The target is the CRISPR type III-B/RAMP module-associated protein Cmr5 from Eubacteriales, possibly just one domain of it.

Target sequence: MGDRLNNKKIIKTQKAFLMVKNFIERLYKNDFDNNIDDRENKGDNKENKRRKRLEKFKSYSVKMPTMIKVNGLINALAFIKGKNDEVHQYIYDSINDYYIEKFNPMADDIIKDILSNDGKIGDNHMEYQRVVTAEILSYLVWIKRFAVSEVNDLIENES

Starting minibinder sequence: EDFDDILSDDDKKVFKKLMKELKKLLENPNPKNFKEIEFILAALDDFFGKNFGNGDAIEFFFDFL

The predicted pose of the binder on its target:
């Protein structure tokens, strides 16, 4: 019976949808504007600032799966973790939370947990990274689909 | 929208329709709707496989890079 596999796909898809919806809800409540003030937004009104962040979220969400496929999971994660902008940080935190829930509820950080497992399982550490990478990619593909759909709906049909 | 530029007008309508239904069902999850969600997920997988090749079509989303 395929019900268990289908439930896992639905749950993953729902988590991706909620991740995208939560970003948009935070953005419209101005939760991101109490922190880091990017000079790129200097002179913009609230609507233009919000549009730029929506476009960044869509763009980064679209790029994440390829970045992982080309550079590997750890390198891609380290890159976005090193960025000092709220959009990359939100994406990193979402990936991290998904990893912790699915693979190791005792972990604090996906990068540290994966690296600490290199010696624990002996010959299976490459297989573990491969499995995690495939799962994170699958999750990010749905985030990409929802980000494109939601952001396009919001920027929306001036035409 | 680079994604929108790749798709024909008919394909854009199909994508928008499938995503609209999926988002509606996911906002109010109900066990009775799980089969409908499953069919929409399969339809999206078929849509991307048919129009872009390779199962999950992830490569086509990044053709703009």
């Amino acid at each position: 019976m395929g019900d268990r596999l289908n439930n896992k796909k639905i749950i993953k898809t729902q988590k991706a949808f909620l991740m995208v919806k939560n970003f948009i809800e935070r953005l419209y409540k101005n939760d991101f504007d109490n922190n880091i003030d990017d000079r790129e937004n200097k002179g913009d009104n609230k609507e233009n600032k919000r549009r730029k962040r929506l476009e960044k979220f869509k763009s980064y969400s679209v790029k994440m799966p390829t970045m992982i496929k080309v550079n590997g999971l750890i390198n891609a994660l380290a890159f976005i973790k090193g960025k000092n902008d709220e959009v990359h940080q939100y994406i990193y935190d979402s990936i991290n939370d998904y990893y912790i829930e699915k693979f190791n509820p005792m972990a604090d950080d996906i990068i540290k947990d994966i690296l600490s497992n290199d010696g624990k399982i002996g010959d299976n550490h490459m297989e573990y990274q491969r499995v995690v990478t495939a799962e994170i990619l699958s999750y990010l593909v749905w985030i990409k689909r929802f980000a494109v759909s939601e952001v396009n709906d919001l920027i929306e049909n001036e035409s | 929208e680079d994604f929108d530029d790749i798709l024909s007008d008919d394909d854009k309508k199909v994508f928008k329709k499938l995503m609209k239904e999926l988002k509606k069902l996911l906002e109010n999850p109900n066990p009775k709707n799980f089969k409908e969600i499953e069919f929409i997920l399969a339809a999206l997988d078929d849509f991307f496989g048919k129009n872009f090749g390779n199962g999950d079509a992830i490569e086509f989303f990044f053709d703009f890079l």

All structures and outcomes here are computed predictions, and none rests on a measured affinity.

The first step makes the substitution Met19Phe in the binder's first helix, and predicted target engagement is comparable to that of the starting design. Neither version settles into a reliable position on the target, so there are no contacts to compare. The starting design remains the parent, the best sequence so far and the one on which the next substitution is made.

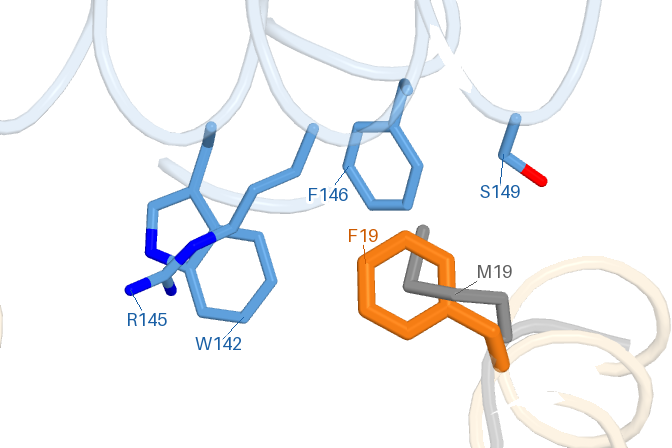
Met19Phe near target Trp142, Arg145, Phe146 and Ser149, with the old side chain in gray, the new one in orange and target residues in blue. In every panel, a dashed line is a polar contact in that particular model; the description keeps to bonds found in a majority of the models.

Next, Glu59Asp+Asp63Ile is examined, and predicted binding is enhanced. The model now finds a defined placement for the binder. Both positions lie in its C-terminal loop, where Asp59 rests against target Val141 and Ile63 has no consistent partner. Shortening one acidic side chain and making another hydrophobic may help this tail settle, but the effects of the two substitutions cannot be separated. Both enter the new parent.

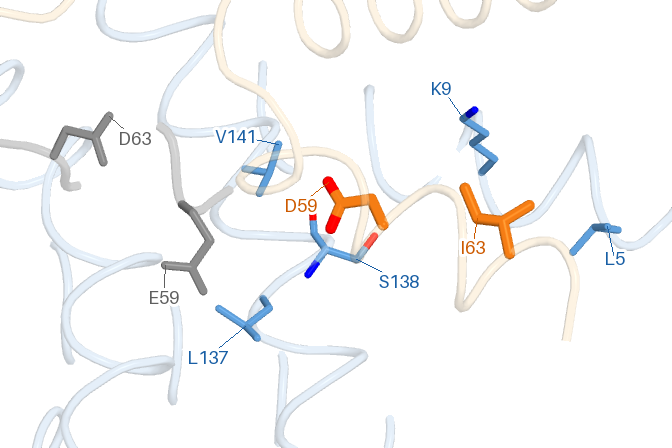
Glu59Asp+Asp63Ile, with the old binder laid onto the new pose, near target Leu5, Lys9, Leu137, Ser138 and Val141.

With Asn54Arg, predicted affinity is flat. This loop position makes no lasting contact with the target as either asparagine or arginine, so the added charge has no evident partner. The binder shifts, bringing its Leu41 against target Ile10 while losing the hydrogen bonds from its Asp4 to target Asn152 and from its Leu26 backbone to target Gln14. The parent is kept.

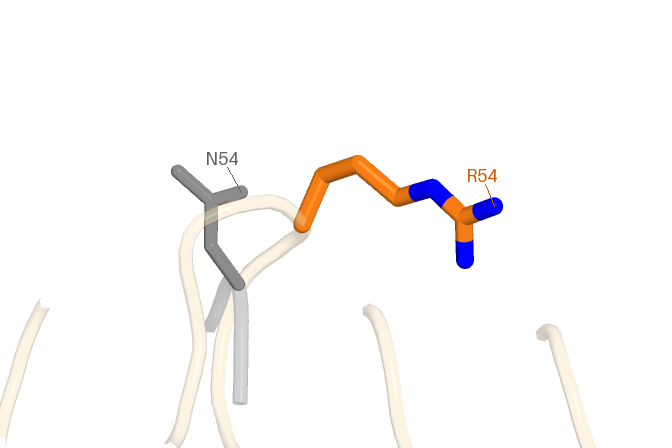
Asn54Arg, with the old binder laid onto the new pose and no target residue close enough to draw.

The Lys16Tyr+Asp56Gln variant is predicted to bind about as well as the parent. In the first helix, Lys16 forms a salt bridge with target Glu156, whereas tyrosine lies against target Val148 and hydrogen-bonds to Asn152. In the loop, Asp56 touches target Val141 and pairs with Lys144 and Arg145, all of which neutral glutamine gives up. The binder also moves, and its Leu41 again reaches target Ile10. Gains may be offsetting losses, so the tie does not show that either position is unimportant. Neither substitution is retained.

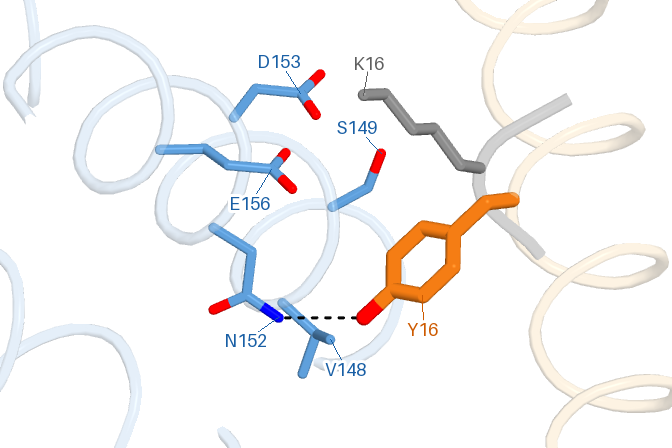
Lys16Tyr beside target Val148, Ser149, Asn152, Asp153 and Glu156.

Leu26Thr counts as a loss for predicted binding. Leu26, in the first helix, nestles among target Thr13, Gln14, Phe17 and Phe146, and its backbone hydrogen-bonds to Gln14. With threonine there, the model can no longer place the binder reliably. A shorter, more polar side chain probably covers this partly aromatic patch poorly, and threonine is also less suited to a helix. Leucine stays.

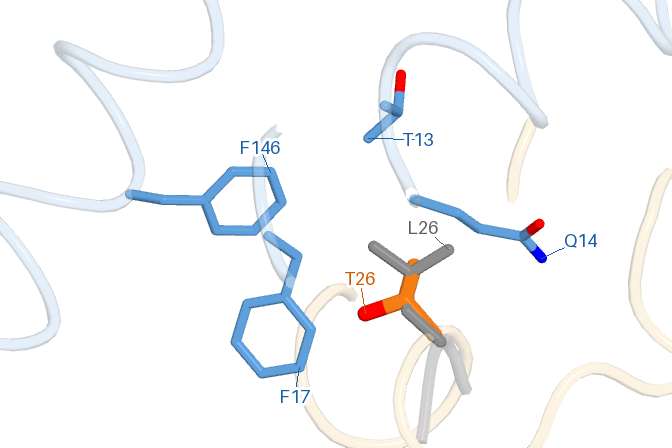
Leu26Thr among target Thr13, Gln14, Phe17 and Phe146.

The next step, Phe3Asp, leaves modelled engagement close to the parent's. Phe3, in the N-terminal loop, leans on target Val148, while aspartate finds no regular contact. Elsewhere, binder Glu38 and Leu41 come to touch target Ile10, and the Leu26 backbone bond to target Gln14 disappears. The new packing may compensate for the missing ring. The parent is unchanged.

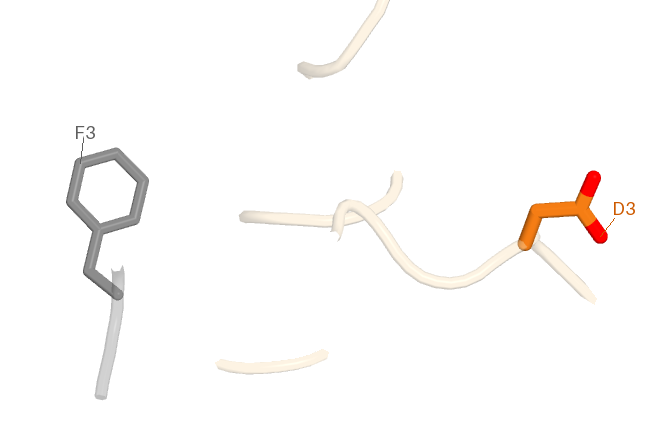
Phe3Asp, with the old binder laid onto the new pose and no target residue near enough to show.

Here Phe34Tyr is tested, and predicted binding is essentially unaffected. In the second helix, Phe34 sits against target Ile10. Tyrosine preserves that contact and also reaches target Asn7, but the binder shifts and its Leu26 backbone loses the bond to target Gln14. The position appears to accept either aromatic ring, with no clear benefit from the hydroxyl, so phenylalanine remains.

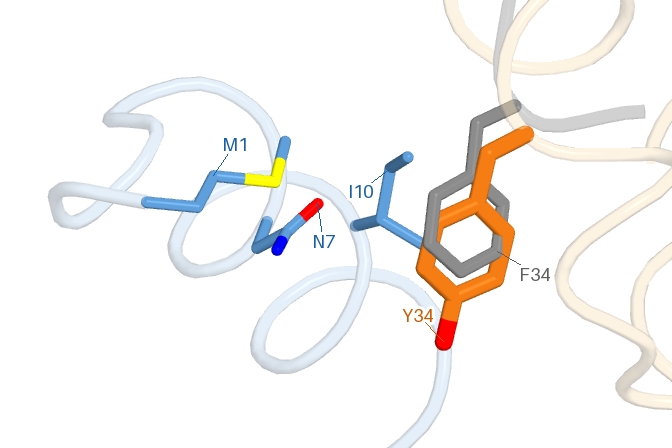
Phe34Tyr next to target Met1, Asn7 and Ile10.

For Asp4Ile, predicted affinity goes up. Asp4, in the N-terminal loop, makes a salt bridge with target Lys58 and a hydrogen bond to target Asn152. Isoleucine exchanges these for nonpolar contact with target Val148, and the variant comes out ahead even though the bond between the binder's Leu26 backbone and target Gln14 is lost too. Polar interactions at a surface compete with water, so covering a hydrophobic side chain may be worth more here. Ile4 is carried forward.

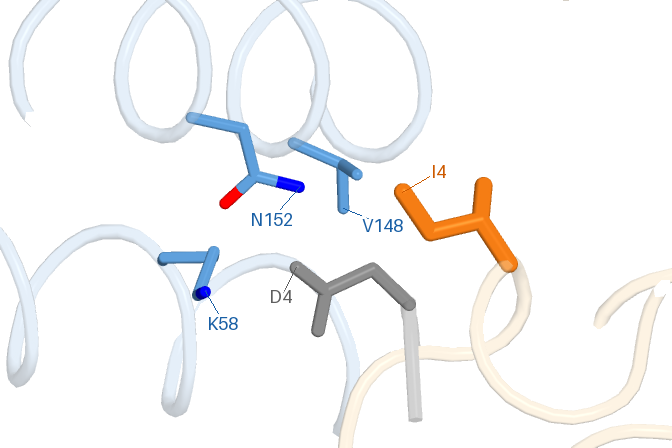
Asp4Ile near target Lys58, Val148 and Asn152.

The Asp2Glu+Phe3Glu variant is expected to bind the target less well. In the current parent, Asp2 lies against target Lys58 and forms a salt bridge with it, while Phe3 now spans target Lys144, Arg145 and Val148. Neither glutamate holds on to the target, despite the basic residues nearby. Phe3Asp was tolerated earlier, but in a parent where the ring touched only Val148. Its wider footprint may now make it harder to replace, although Asp2Glu could equally be responsible. Both substitutions are discarded.

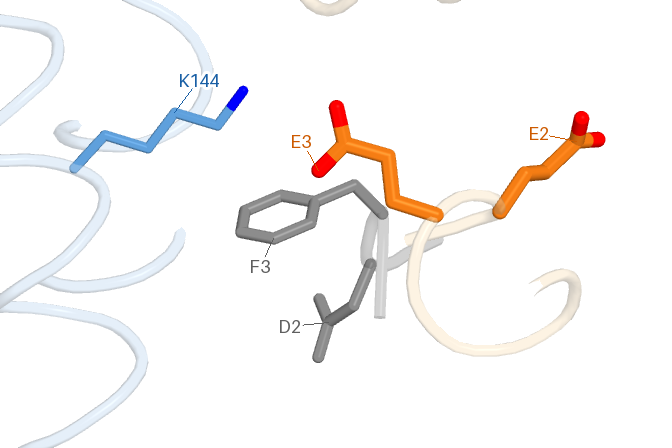
Asp2Glu+Phe3Glu, with the old binder laid onto the new pose, near target Lys144.

Glu38Gln+Phe48Glu, both in the second helix, is a setback for predicted binding. Glu38 only grazes target Ile10, whereas glutamine makes fuller contact with it and with target Asn6. Phe48 lies against target Arg145, and glutamate replaces that contact with salt bridges to target Lys144 and Arg145. Meanwhile, binder Asp56 loses its own salt bridge to Arg145, and binder Leu26 comes away from target Thr13. The new acid may simply compete for an arginine that already has a partner, though the result belongs to the pair. The parent stands.

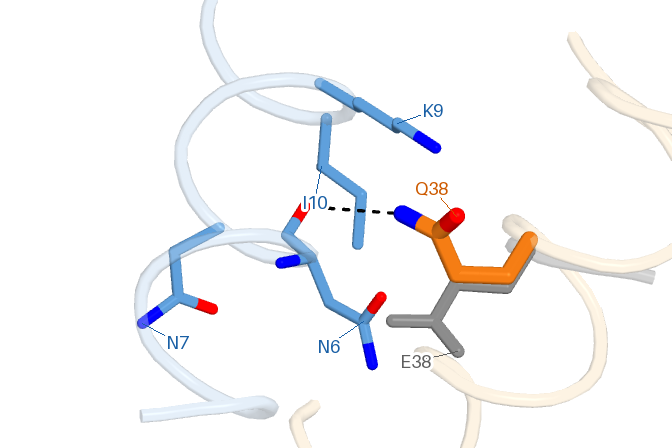
Glu38Gln beside target Asn6, Asn7, Lys9 and Ile10.

With Phe48Asp alone, modelled engagement is reduced relative to the parent. The ring's contact with target Arg145 is gone, and the binder as a whole no longer has a dependable placement. Both variants with an acid at position 48 fare worse, which suggests that Arg145 is better served here by a broad aromatic surface than by an opposite charge. Arginine's flat guanidinium group and aliphatic stem both suit such a neighbour. Phe48 is kept.

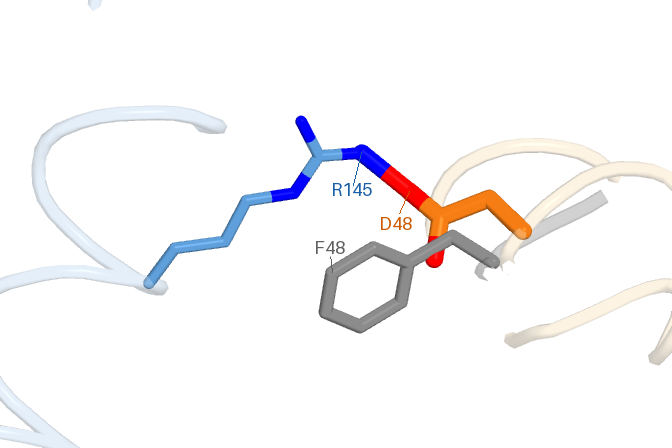
Phe48Asp next to target Arg145.

Now Lys32Ser+Lys35Asp is examined, and predicted binding improves. Position 32 is in the loop between the helices and position 35 is early in the second helix, and neither touches the target consistently before or after. The binder's Leu26 backbone regains its hydrogen bond to target Gln14, but direct contacts otherwise offer no explanation. A more negative binder may suit a site rich in lysine, or serine and aspartate may stabilize the start of the helix. The two substitutions join the parent together.

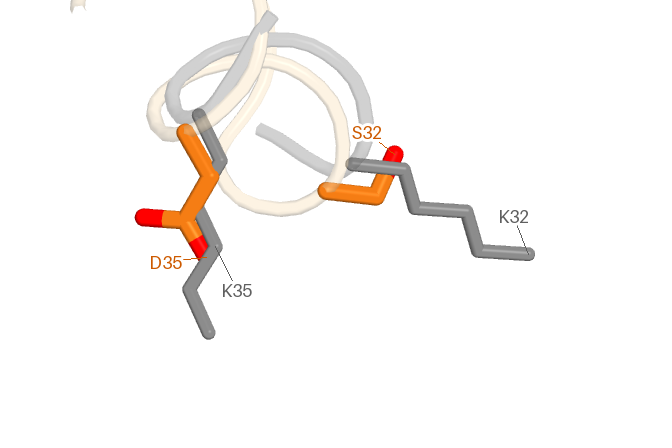
Lys32Ser+Lys35Asp, with no target residue close enough to draw.

For Glu27Asp, predicted affinity goes down. At the end of the first helix, both acids touch target Phe17 and form a salt bridge with target Lys21. The visible difference is next door, where the Leu26 backbone bond to target Gln14 is lost. That bond has also vanished in neutral and improved variants, so it is unlikely to be the whole explanation. Aspartate's shorter reach and weaker preference for helices may contribute. Glutamate stays.

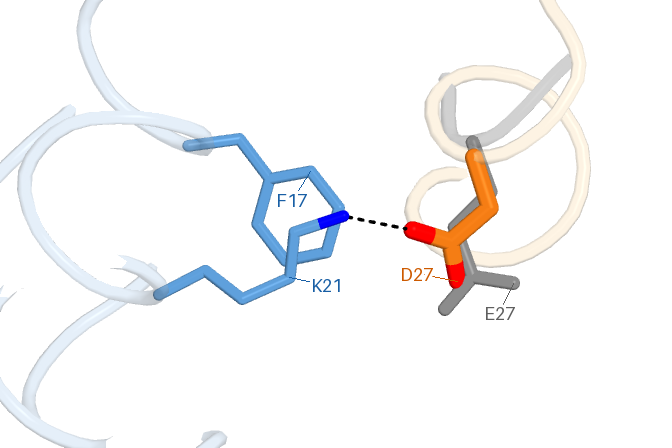
Glu27Asp against target Phe17 and Lys21.

The Asp2Thr variant is predicted to bind the target better. Asp2 in this parent touches target Lys58, pairs with its charge and hydrogen-bonds to target Asn152. Threonine gives up the polar bonds, remains against Lys58 and adds contact with target Val62 and Val148. As at position 4, an uncharged, branched side chain seems to suit these valines better than a carboxylate does. Thr2 becomes part of the parent.

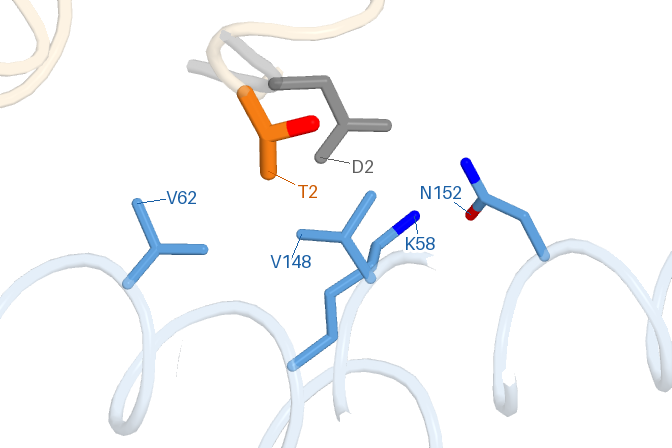
Asp2Thr among target Lys58, Val62, Val148 and Asn152.

Leu41Ile is a gain for predicted binding. In the second helix, leucine contacts target Lys9, Thr13 and Trp142, while isoleucine keeps the latter two and trades Lys9 for Ile10. Nearby contacts adjust: binder Phe34 moves from target Asn7 to Leu5, and binder Glu38 leaves target Asn6 and hydrogen-bonds to Asn7. Binder Asp45 loses its salt bridge with target Lys9, and in the tail, binder Ile63 reaches target Lys63. Since leucine and isoleucine are isomers, the benefit probably comes from shape, with the different branching seating this helix better on the target. Ile41 is adopted.

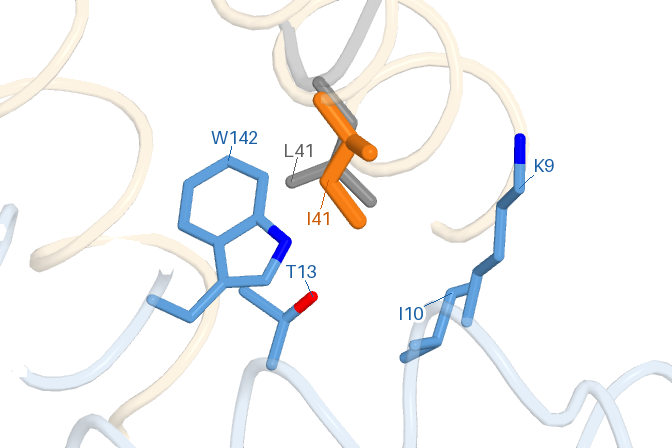
Leu41Ile among target Lys9, Ile10, Thr13 and Trp142.

Met19Phe is now tried on this parent, and modelled engagement is sharply reduced. Both side chains touch target Arg145, Phe146 and Ser149, but with phenylalanine the binder shifts and its N-terminal loop loses contacts: Thr2 with target Val62, Phe3 with target Lys144 and Ile4 with target Val148. Flexible methionine can probably adapt to a space that a rigid ring cannot occupy without displacing the binder. The same substitution was neutral in the first step, when there was no settled interface to disturb. Met19 is retained.

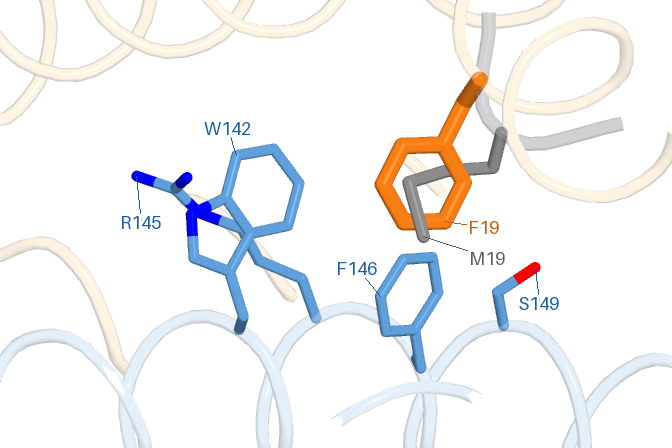
Met19Phe beside target Trp142, Arg145, Phe146 and Ser149.

The best design overall carries Asp2Thr+Asp4Ile+Lys32Ser+Lys35Asp+Leu41Ile+Glu59Asp+Asp63Ile. It is predicted to bind far better than the starting design, with a confidently modelled interface.

Final sequence: ETFIDILSDDDKKVFKKLMKELKKLLENPNPSNFDEIEFIIAALDDFFGKNFGNGDAIDFFFIFL

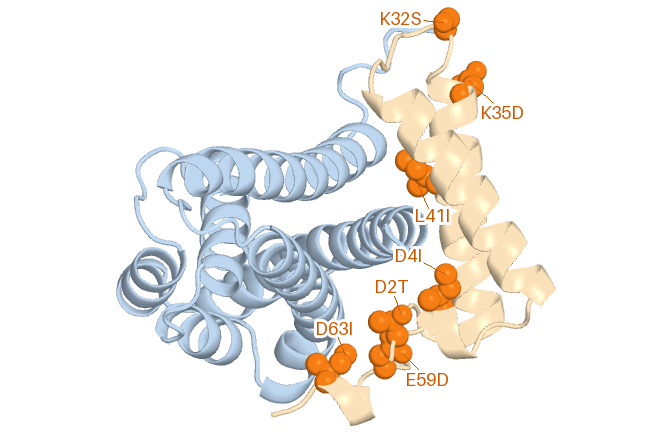
The whole final complex, with the target in pale blue, the binder in pale orange and the side chains that differ from the start as orange spheres.

For this target, the predictions favor a well-fitted hydrophobic centre. In the binder's first helix, that means flexible Met19 against target Arg145, Phe146 and Ser149, Leu22 against target Trp142 and Phe146, and Leu26 against target Phe17 and Phe146. In the second helix, it means an aromatic ring at position 34 near target Ile10, isoleucine at 41 between target Ile10 and Trp142, and phenylalanine at 48 against target Arg145. At the N-terminus, uncharged Thr2 and Ile4 are preferred, flanking Phe3 around target Val148. The tail places Phe60, Ile63 and Phe64 around target Thr66, though none of these is tested alone.

Charge pairs complete the modelled interface: binder Lys23 with target Glu150 and Asp153, binder Glu27 with target Lys21, binder Asp45 with target Arg145, and binder Asp56 with target Lys144 and Arg145. Away from the contact surface, serine at 32 and aspartate at 35 are favored together over lysines. The predictions argue against a rigid ring at 19, a small polar residue at 26, a shorter acid at 27 and an acid at 48. Although the site is rich in basic residues, adding acids to meet them is no dependable route to better predicted binding, and at positions 2 and 4 the gains come from exchanging salt bridges for packing.